Engineer: A tyrosine on a strand, flanked by helices bearing arginines, marks this site on a PepSY domain-containing protein from Methylocystaceae. The binder is a nanobody, numbered sequentially rather than by an antibody scheme.

Target: MARRADPSGGVDCLNGREARRAIAEKRAVTLAQALRTARDAWPGEVIDYRLCTYDGRVAYELTLLADDGRVGRVRVSASDGALLGVR

Starting nanobody: QVQLVQSGGGLVQAGGSLRLSCAASVRLFDLFVVGWYRQAPGKQRELVADILFDGNANYADSGKGRFTISRDNAKNTVYLQMNRLKPEDTAVYYCHAIAGFRGIPNAWGQGTQVTVSS

A model of the two together, with the target as the first chain:
């Protein structure tokens, strides 16, 4: 199975098989937990998510749409649910 | 490739109920986040409810307490049960799926009209 090209260099997003494995092996907190962290930083509805690696560590990349139409991108550590960044 | 086929909808009197269905022809459906959105004439499309791949649901205030989202992963289907319908619930309803992994684009269903008469 082919991997999607990394749009930001040094970031590699998981395919479906890899994502299922990461979740099944409990190497990733639940999406619900990740969303709680993300929404505390950027209140909004989830319109996209991806599991990706950053320097060998797995994180959720969450895209949230605020009521006023602004889009936030929030990175949350998959291992412990900690906020890693908002942009 | 994700294809979402919606069913249900139609005309119902106020106070009535409808159940919308969104069936996906896709592998790994149990990893998808699926939401129901609606768009009334002259208004922006708005979230009604979504359900995470682990079953956790979130509801917009407009339908909270009246609408229930659920999923049946064995059938690759998500449902929106709408009870105590009001004329202001009249809209085209869309399901939307987020795969959460590389190689599978997000997808929208074709839309289903719900009309609630007084």

Analyst: That is target Tyr49, which all three CDR loops contact. Every structure and binding outcome here comes from a predictive model, with nothing measured.

Engineer: The first round is p.Asp50Asn/p.Ile98Leu/p.Phe101Tyr. In CDR2, Asp50 grazes target Arg39 and Val46. In CDR3, Ile98 lies along target Ile47 to Tyr49, and Phe101 meets target Asn15 and Gly16. What happens?

Analyst: It scores below the start, which remains the template, the design we build on. Its placement is uncertain, so contacts cannot explain why.

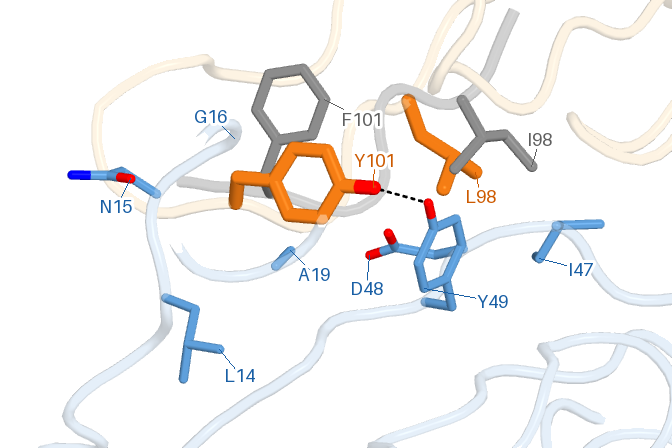
Changes p.Ile98Leu/p.Phe101Tyr near target Asn15 and Tyr49, with old side chains gray, new ones orange and target residues blue. Throughout, dashed lines are the polar contacts of just the one model drawn; the text follows the consensus of the predictions, so the two can differ.

Engineer: And p.Leu31Asp/p.Val33Met in CDR1? Binder Leu31 rests against target Arg20 and has a backbone hydrogen bond to target Tyr49, which Val33 also touches.

Analyst: This is a better predicted binder and becomes the template. The pose shifts: Asp31 forms a salt bridge with target Arg20, Asp50 forms one with target Arg39, and Met33 reaches target Val46. Pairing acids with the helical arginines plausibly helps.

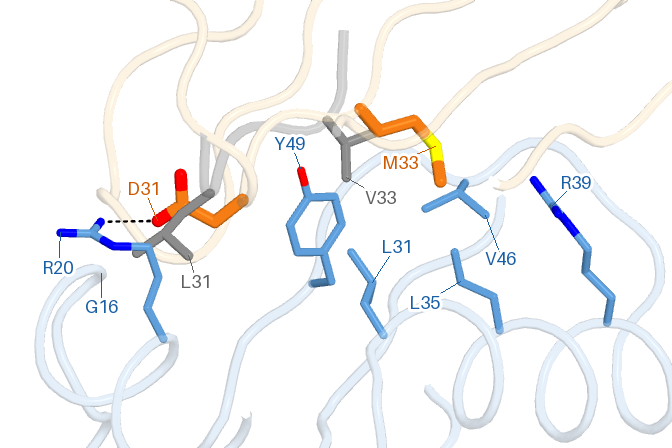
Changes p.Leu31Asp/p.Val33Met near target Arg20, Val46 and Tyr49.

Engineer: Next is p.Asp30Ser/p.Asp50Ser/p.Gly100Ala. Asp30 brushes target Arg20, Asp50 holds its new bridge, and Gly100 has a backbone hydrogen bond to target Arg50.

Analyst: It scores far below the template and cannot be placed reliably. Serine lacks the charge for that bridge, and alanine may restrict the loop.

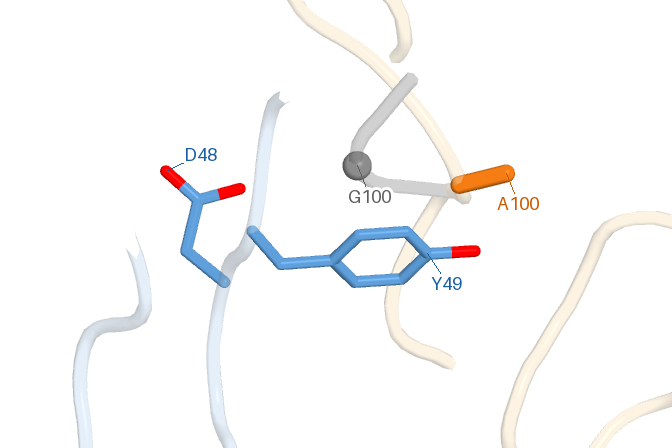
Change p.Gly100Ala beside target Asp48 and Tyr49.

Engineer: What about p.Leu52His/p.Ala99Arg/p.Ile104Thr? Leu52 in CDR2 sits against target Leu31, Ala32 and Leu35. In CDR3, Ala99 skims target Tyr49 and Ile104 has no lasting contact.

Analyst: The modelled interface improves greatly, and all three carry forward. His52 keeps the helix packing and hydrogen-bonds to the backbone of target Ala32. Arg99 only grazes target Asp48 and Thr104 stays free, so histidine is the likeliest contributor, though not isolated. The gain comes despite Asp31 losing its bridge.

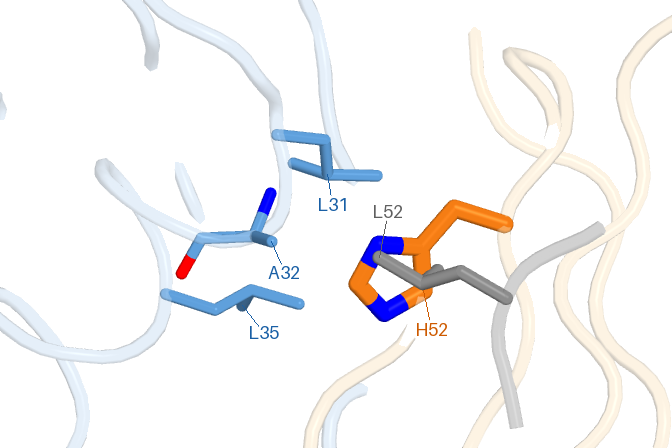
Change p.Leu52His against target Leu31, Ala32 and Leu35.

Engineer: Then p.Met33Tyr/p.Ile98Lys/p.Phe101Thr? Met33 contacts target Leu31, Leu35, Val46 and Tyr49. Ile98 shares the last two, and Phe101 spans target Asn15, Gly16, Ala19 and Tyr49.

Analyst: That is a much poorer predicted binder, with no dependable pose. Extra bulk, a new charge and a lost ring could each disturb this largely nonpolar packing.

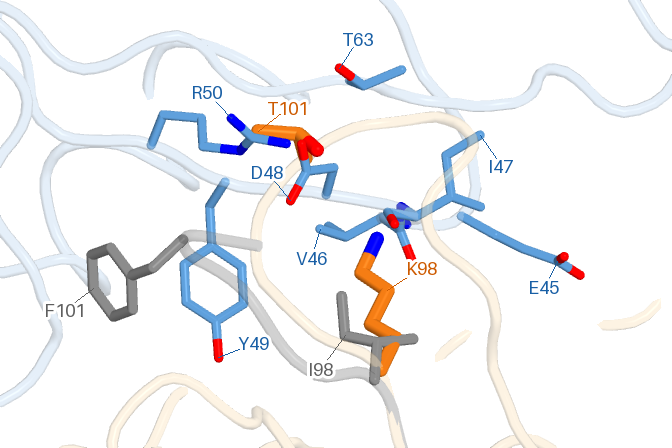
Changes p.Ile98Lys/p.Phe101Thr laid onto the earlier pose, along target Val46 to Arg50.

Engineer: How does p.Ala57Thr/p.Ile98Leu fare? Ala57 in CDR2 brushes target Ala32, while Ile98 covers target Val46, Ile47 and Tyr49.

Analyst: It scores above the template and replaces it. Leu98 lies along target Ile47 to Tyr49, with a backbone hydrogen bond to the tyrosine. Thr57 stays marginal, and Asp31 regains its bridge. Leucine branches farther from the backbone, which may suit this strand.

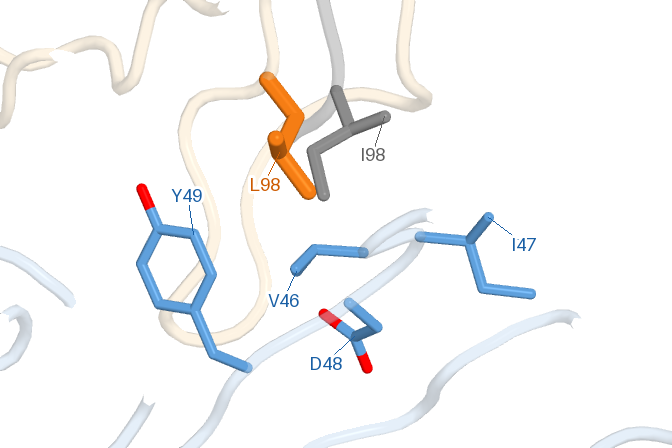
Change p.Ile98Leu along target Val46 to Tyr49.

Engineer: Consider p.Asp50Glu/p.Asn56His/p.His96Glu. Asp50 pairs with target Arg39, Asn56 skims target Thr30 and Ala32, and His96 in CDR3 grazes target Val46.

Analyst: The result falls far below the template, with its position unresolved. Glutamate preserves the charge at position 50, so either its length or the accompanying changes may be responsible.

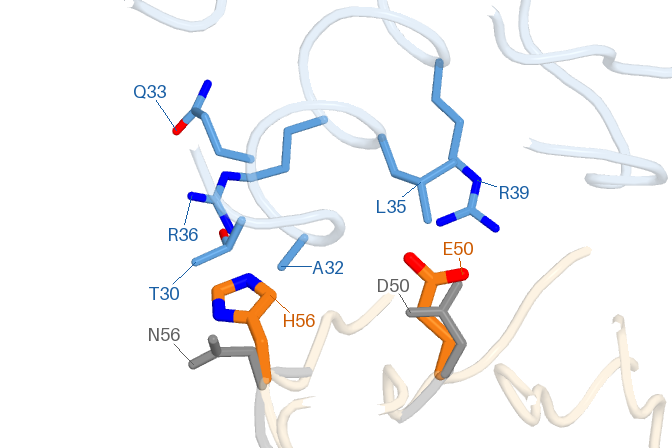
Changes p.Asp50Glu/p.Asn56His laid onto the earlier pose, near target Ala32 and Arg39.

Engineer: And p.Asp31Tyr/p.Arg102Tyr? Asp31 bridges to target Arg20. Arg102 in CDR3 bridges to target Asp6 and contacts target Cys13 and Asn15.

Analyst: The modelled interface deteriorates. Tyr31 still leans on target Arg20, while Tyr102 hardly reaches target Cys13 and Leu14. Both bridges vanish, though they need not matter equally.

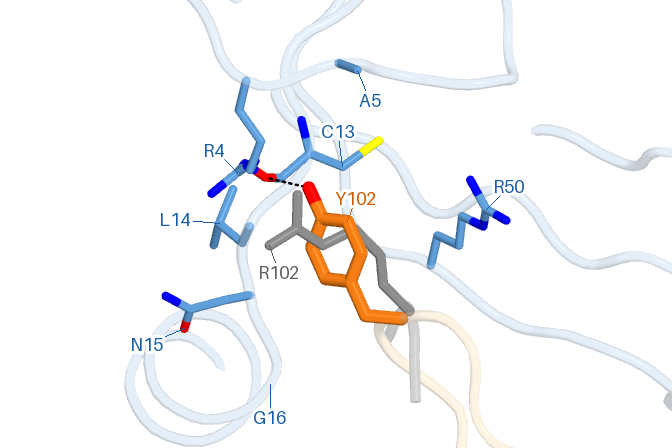
Change p.Arg102Tyr near target Cys13, Leu14 and Asn15.

Engineer: What of p.Val34Phe/p.Arg102Gly/p.Pro105Ile? Arg102 has those same contacts, while Val34 in CDR1 and Pro105 in CDR3 have no persistent ones.

Analyst: A better predicted binder results, and it is the new template. None of the new residues steadily touches the target, but Thr104 now hydrogen-bonds to target Asp48. Adding glycine and removing proline may let CDR3 settle differently. The Arg102 bridge appears dispensable.

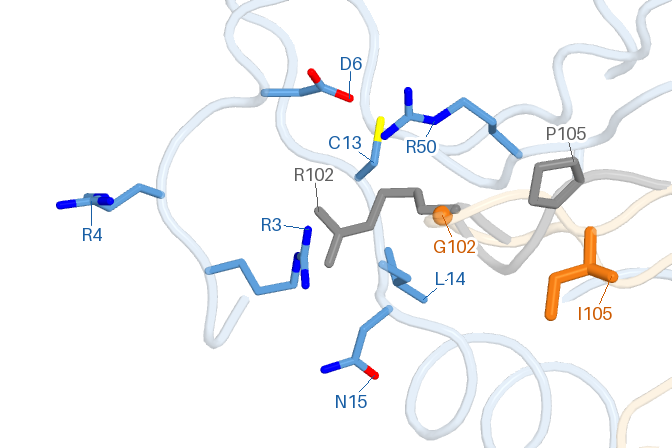
Changes p.Arg102Gly/p.Pro105Ile near target Asp6, Cys13 and Arg50.

Engineer: Now p.Asp50Gly/p.Leu98Phe/p.Arg99Lys. Asp50 pairs with target Arg39, Leu98 covers target Val46 to Tyr49, and Arg99 brushes that tyrosine.

Analyst: It scores far below the template, and no clear pose emerges. Losing the bridge and crowding the strand are both plausible causes.

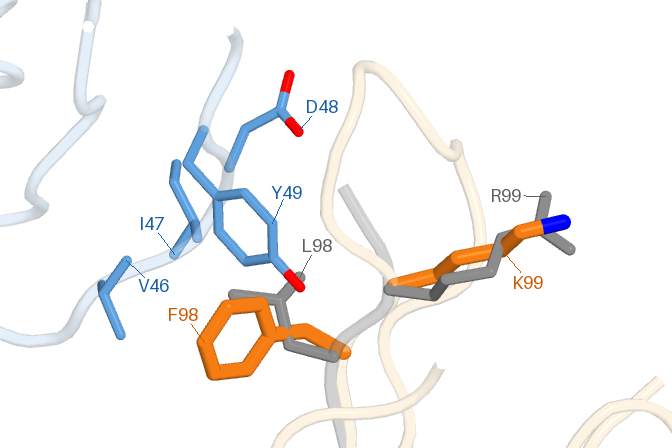
Changes p.Leu98Phe/p.Arg99Lys laid onto the earlier pose, beside target Val46 to Tyr49.

Engineer: How about p.Leu98Tyr/p.Asn106Pro? Leu98 lies on that strand, and Asn106 in CDR3 just reaches target Ile47.

Analyst: This is a poorer predicted binder. Pro106 settles against target Ile47, but Tyr98 retains only target Val46 and loses the backbone hydrogen bond. The ring probably fits leucine's space badly.

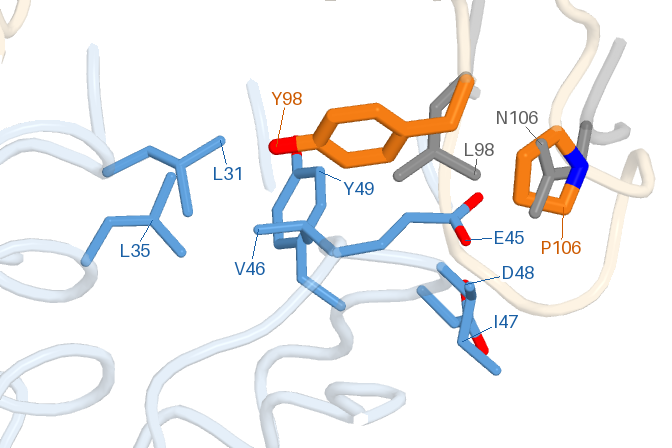
Changes p.Leu98Tyr/p.Asn106Pro near target Val46, Ile47 and Tyr49.

Engineer: Next comes p.Asp31Thr/p.Phe53Arg/p.Leu98Asp. Asp31 pairs with target Arg20, Phe53 in CDR2 touches target Arg20, Ile23 and Leu31, and Leu98 covers the strand.

Analyst: It lands far below the template, without a trustworthy placement. Like charges may repel, with Arg53 near target Arg20 and Asp98 near target Asp48.

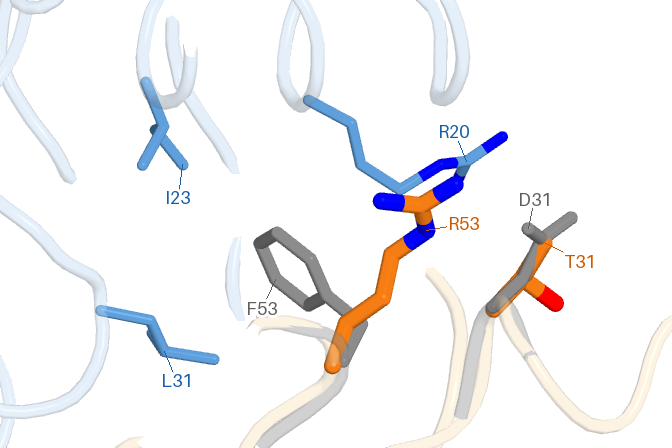
Changes p.Asp31Thr/p.Phe53Arg laid onto the earlier pose, by target Arg20, Ile23 and Leu31.

Engineer: And p.Phe53Trp/p.Leu98Phe, starting from those same helix and strand contacts?

Analyst: The modelled interface deteriorates sharply. Trp53 misses target Leu31. Phe98 keeps the strand packing, yet both it and Gly100 lack the backbone hydrogen bonds to target Tyr49. Larger rings may hold the loops out of position.

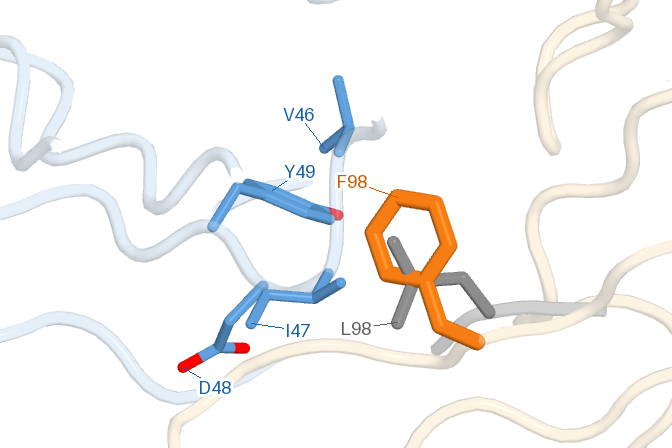
Change p.Leu98Phe along target Val46 to Tyr49.

Engineer: What about p.Met33Phe/p.Phe101Met/p.Thr104His? Met33 touches target Leu35, Val46 and Tyr49, and Thr104 bonds to target Asp48. Phe101 now nestles among target Gly16, Ala19, Arg20, Ile23, Tyr49, Arg50, Leu51 and Tyr60.

Analyst: It scores below the template. Phe33 adds target Leu31, but His104 disengages and Met101 misses target Gly16, Arg20, Ile23 and Tyr60. A flexible chain probably fills this pocket less well than a ring.

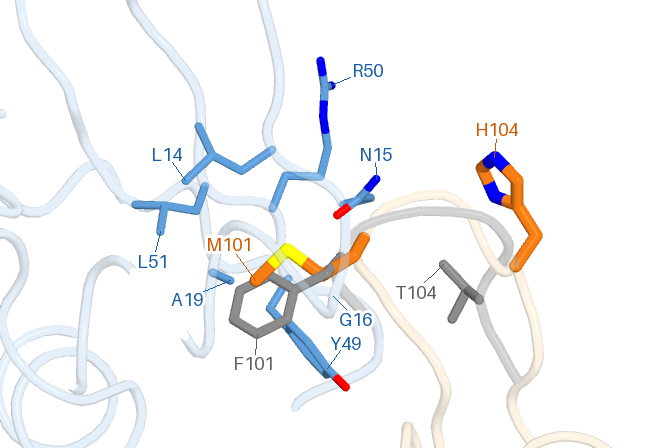
Changes p.Phe101Met/p.Thr104His near target Ala19, Tyr49 and Leu51.

Engineer: Then p.His52Asp/p.Asn58Leu in CDR2? Both old residues hydrogen-bond to the backbone of target Ala32, and Asn58 also bonds to target Arg36.

Analyst: Predicted binding is about level, so the template stays. Asp52 preserves the backbone bond, while Leu58 rests on target Leu35 and Arg36. New packing may offset the lost hydrogen bonds.

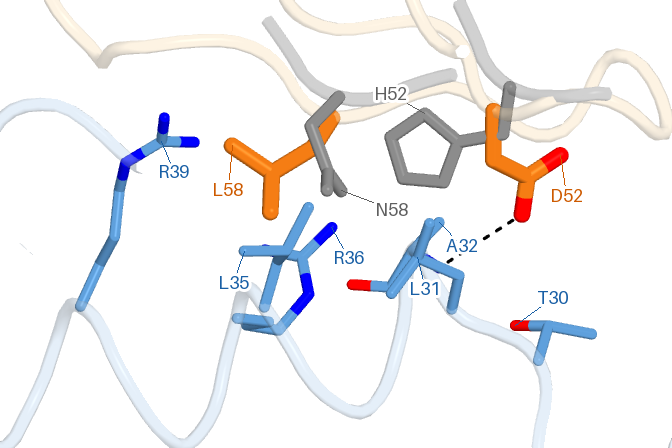
Changes p.His52Asp/p.Asn58Leu near target Ala32, Leu35 and Arg36.

Engineer: And p.Phe53Trp/p.Phe101Asn? Phe53 meets target Arg20, Ile23 and Leu31, and Phe101 fills its pocket.

Analyst: That makes a poorer predicted binder. Trp53 again misses target Leu31. Asn101 hydrogen-bonds to the backbone of target Leu51 but gives up much of the pocket, probably an unfavorable trade.

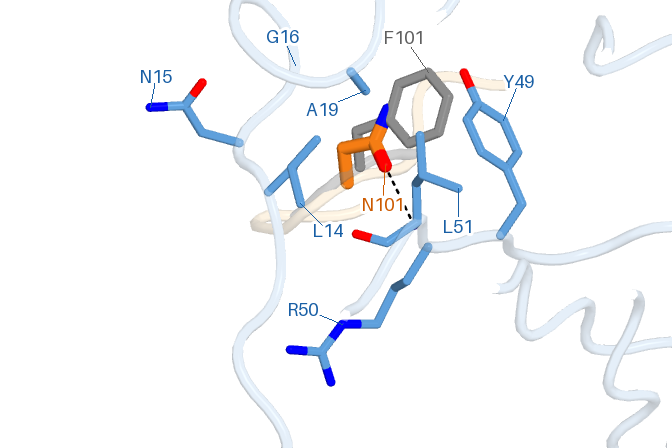
Change p.Phe101Asn near target Gly16, Tyr49 and Leu51.

Engineer: Which design comes out best?

Analyst: The template from round nine, which scores far above the start. It carries p.Leu31Asp/p.Val33Met/p.Val34Phe/p.Leu52His/p.Ala57Thr/p.Ile98Leu/p.Ala99Arg/p.Arg102Gly/p.Ile104Thr/p.Pro105Ile, and its interface is confidently predicted.

Final nanobody: QVQLVQSGGGLVQAGGSLRLSCAASVRLFDDFMFGWYRQAPGKQRELVADIHFDGNTNYADSGKGRFTISRDNAKNTVYLQMNRLKPEDTAVYYCHALRGFGGTINAWGQGTQVTVSS

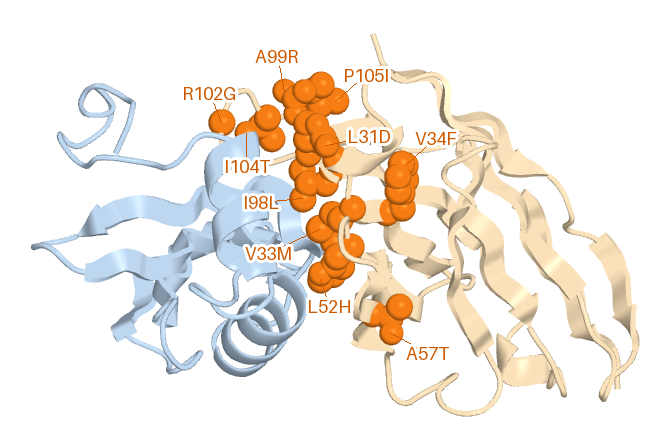
The final complex, with target pale blue, binder pale orange and side chains that differ from the start as orange spheres.

Engineer: So what does this target want?

Analyst: The predictions favor snug nonpolar packing and backbone hydrogen bonds around target Tyr49. Binder Leu98 lies on the strand, Phe101 fills the pocket between helix and strands, and Met33 and Phe53 cover neighboring nonpolar surface. Around these, they favor Asp31 and Asp50 facing target Arg20 and Arg39, a hydrogen-bonding side chain at binder position 52, and Thr104 beside target Asp48.

Changes always come in groups here, so individual effects are inferred. Still, the predictions argue against rings or charges at binder position 98, tryptophan or arginine at 53, and replacing Asp50 or Phe101, even with close relatives.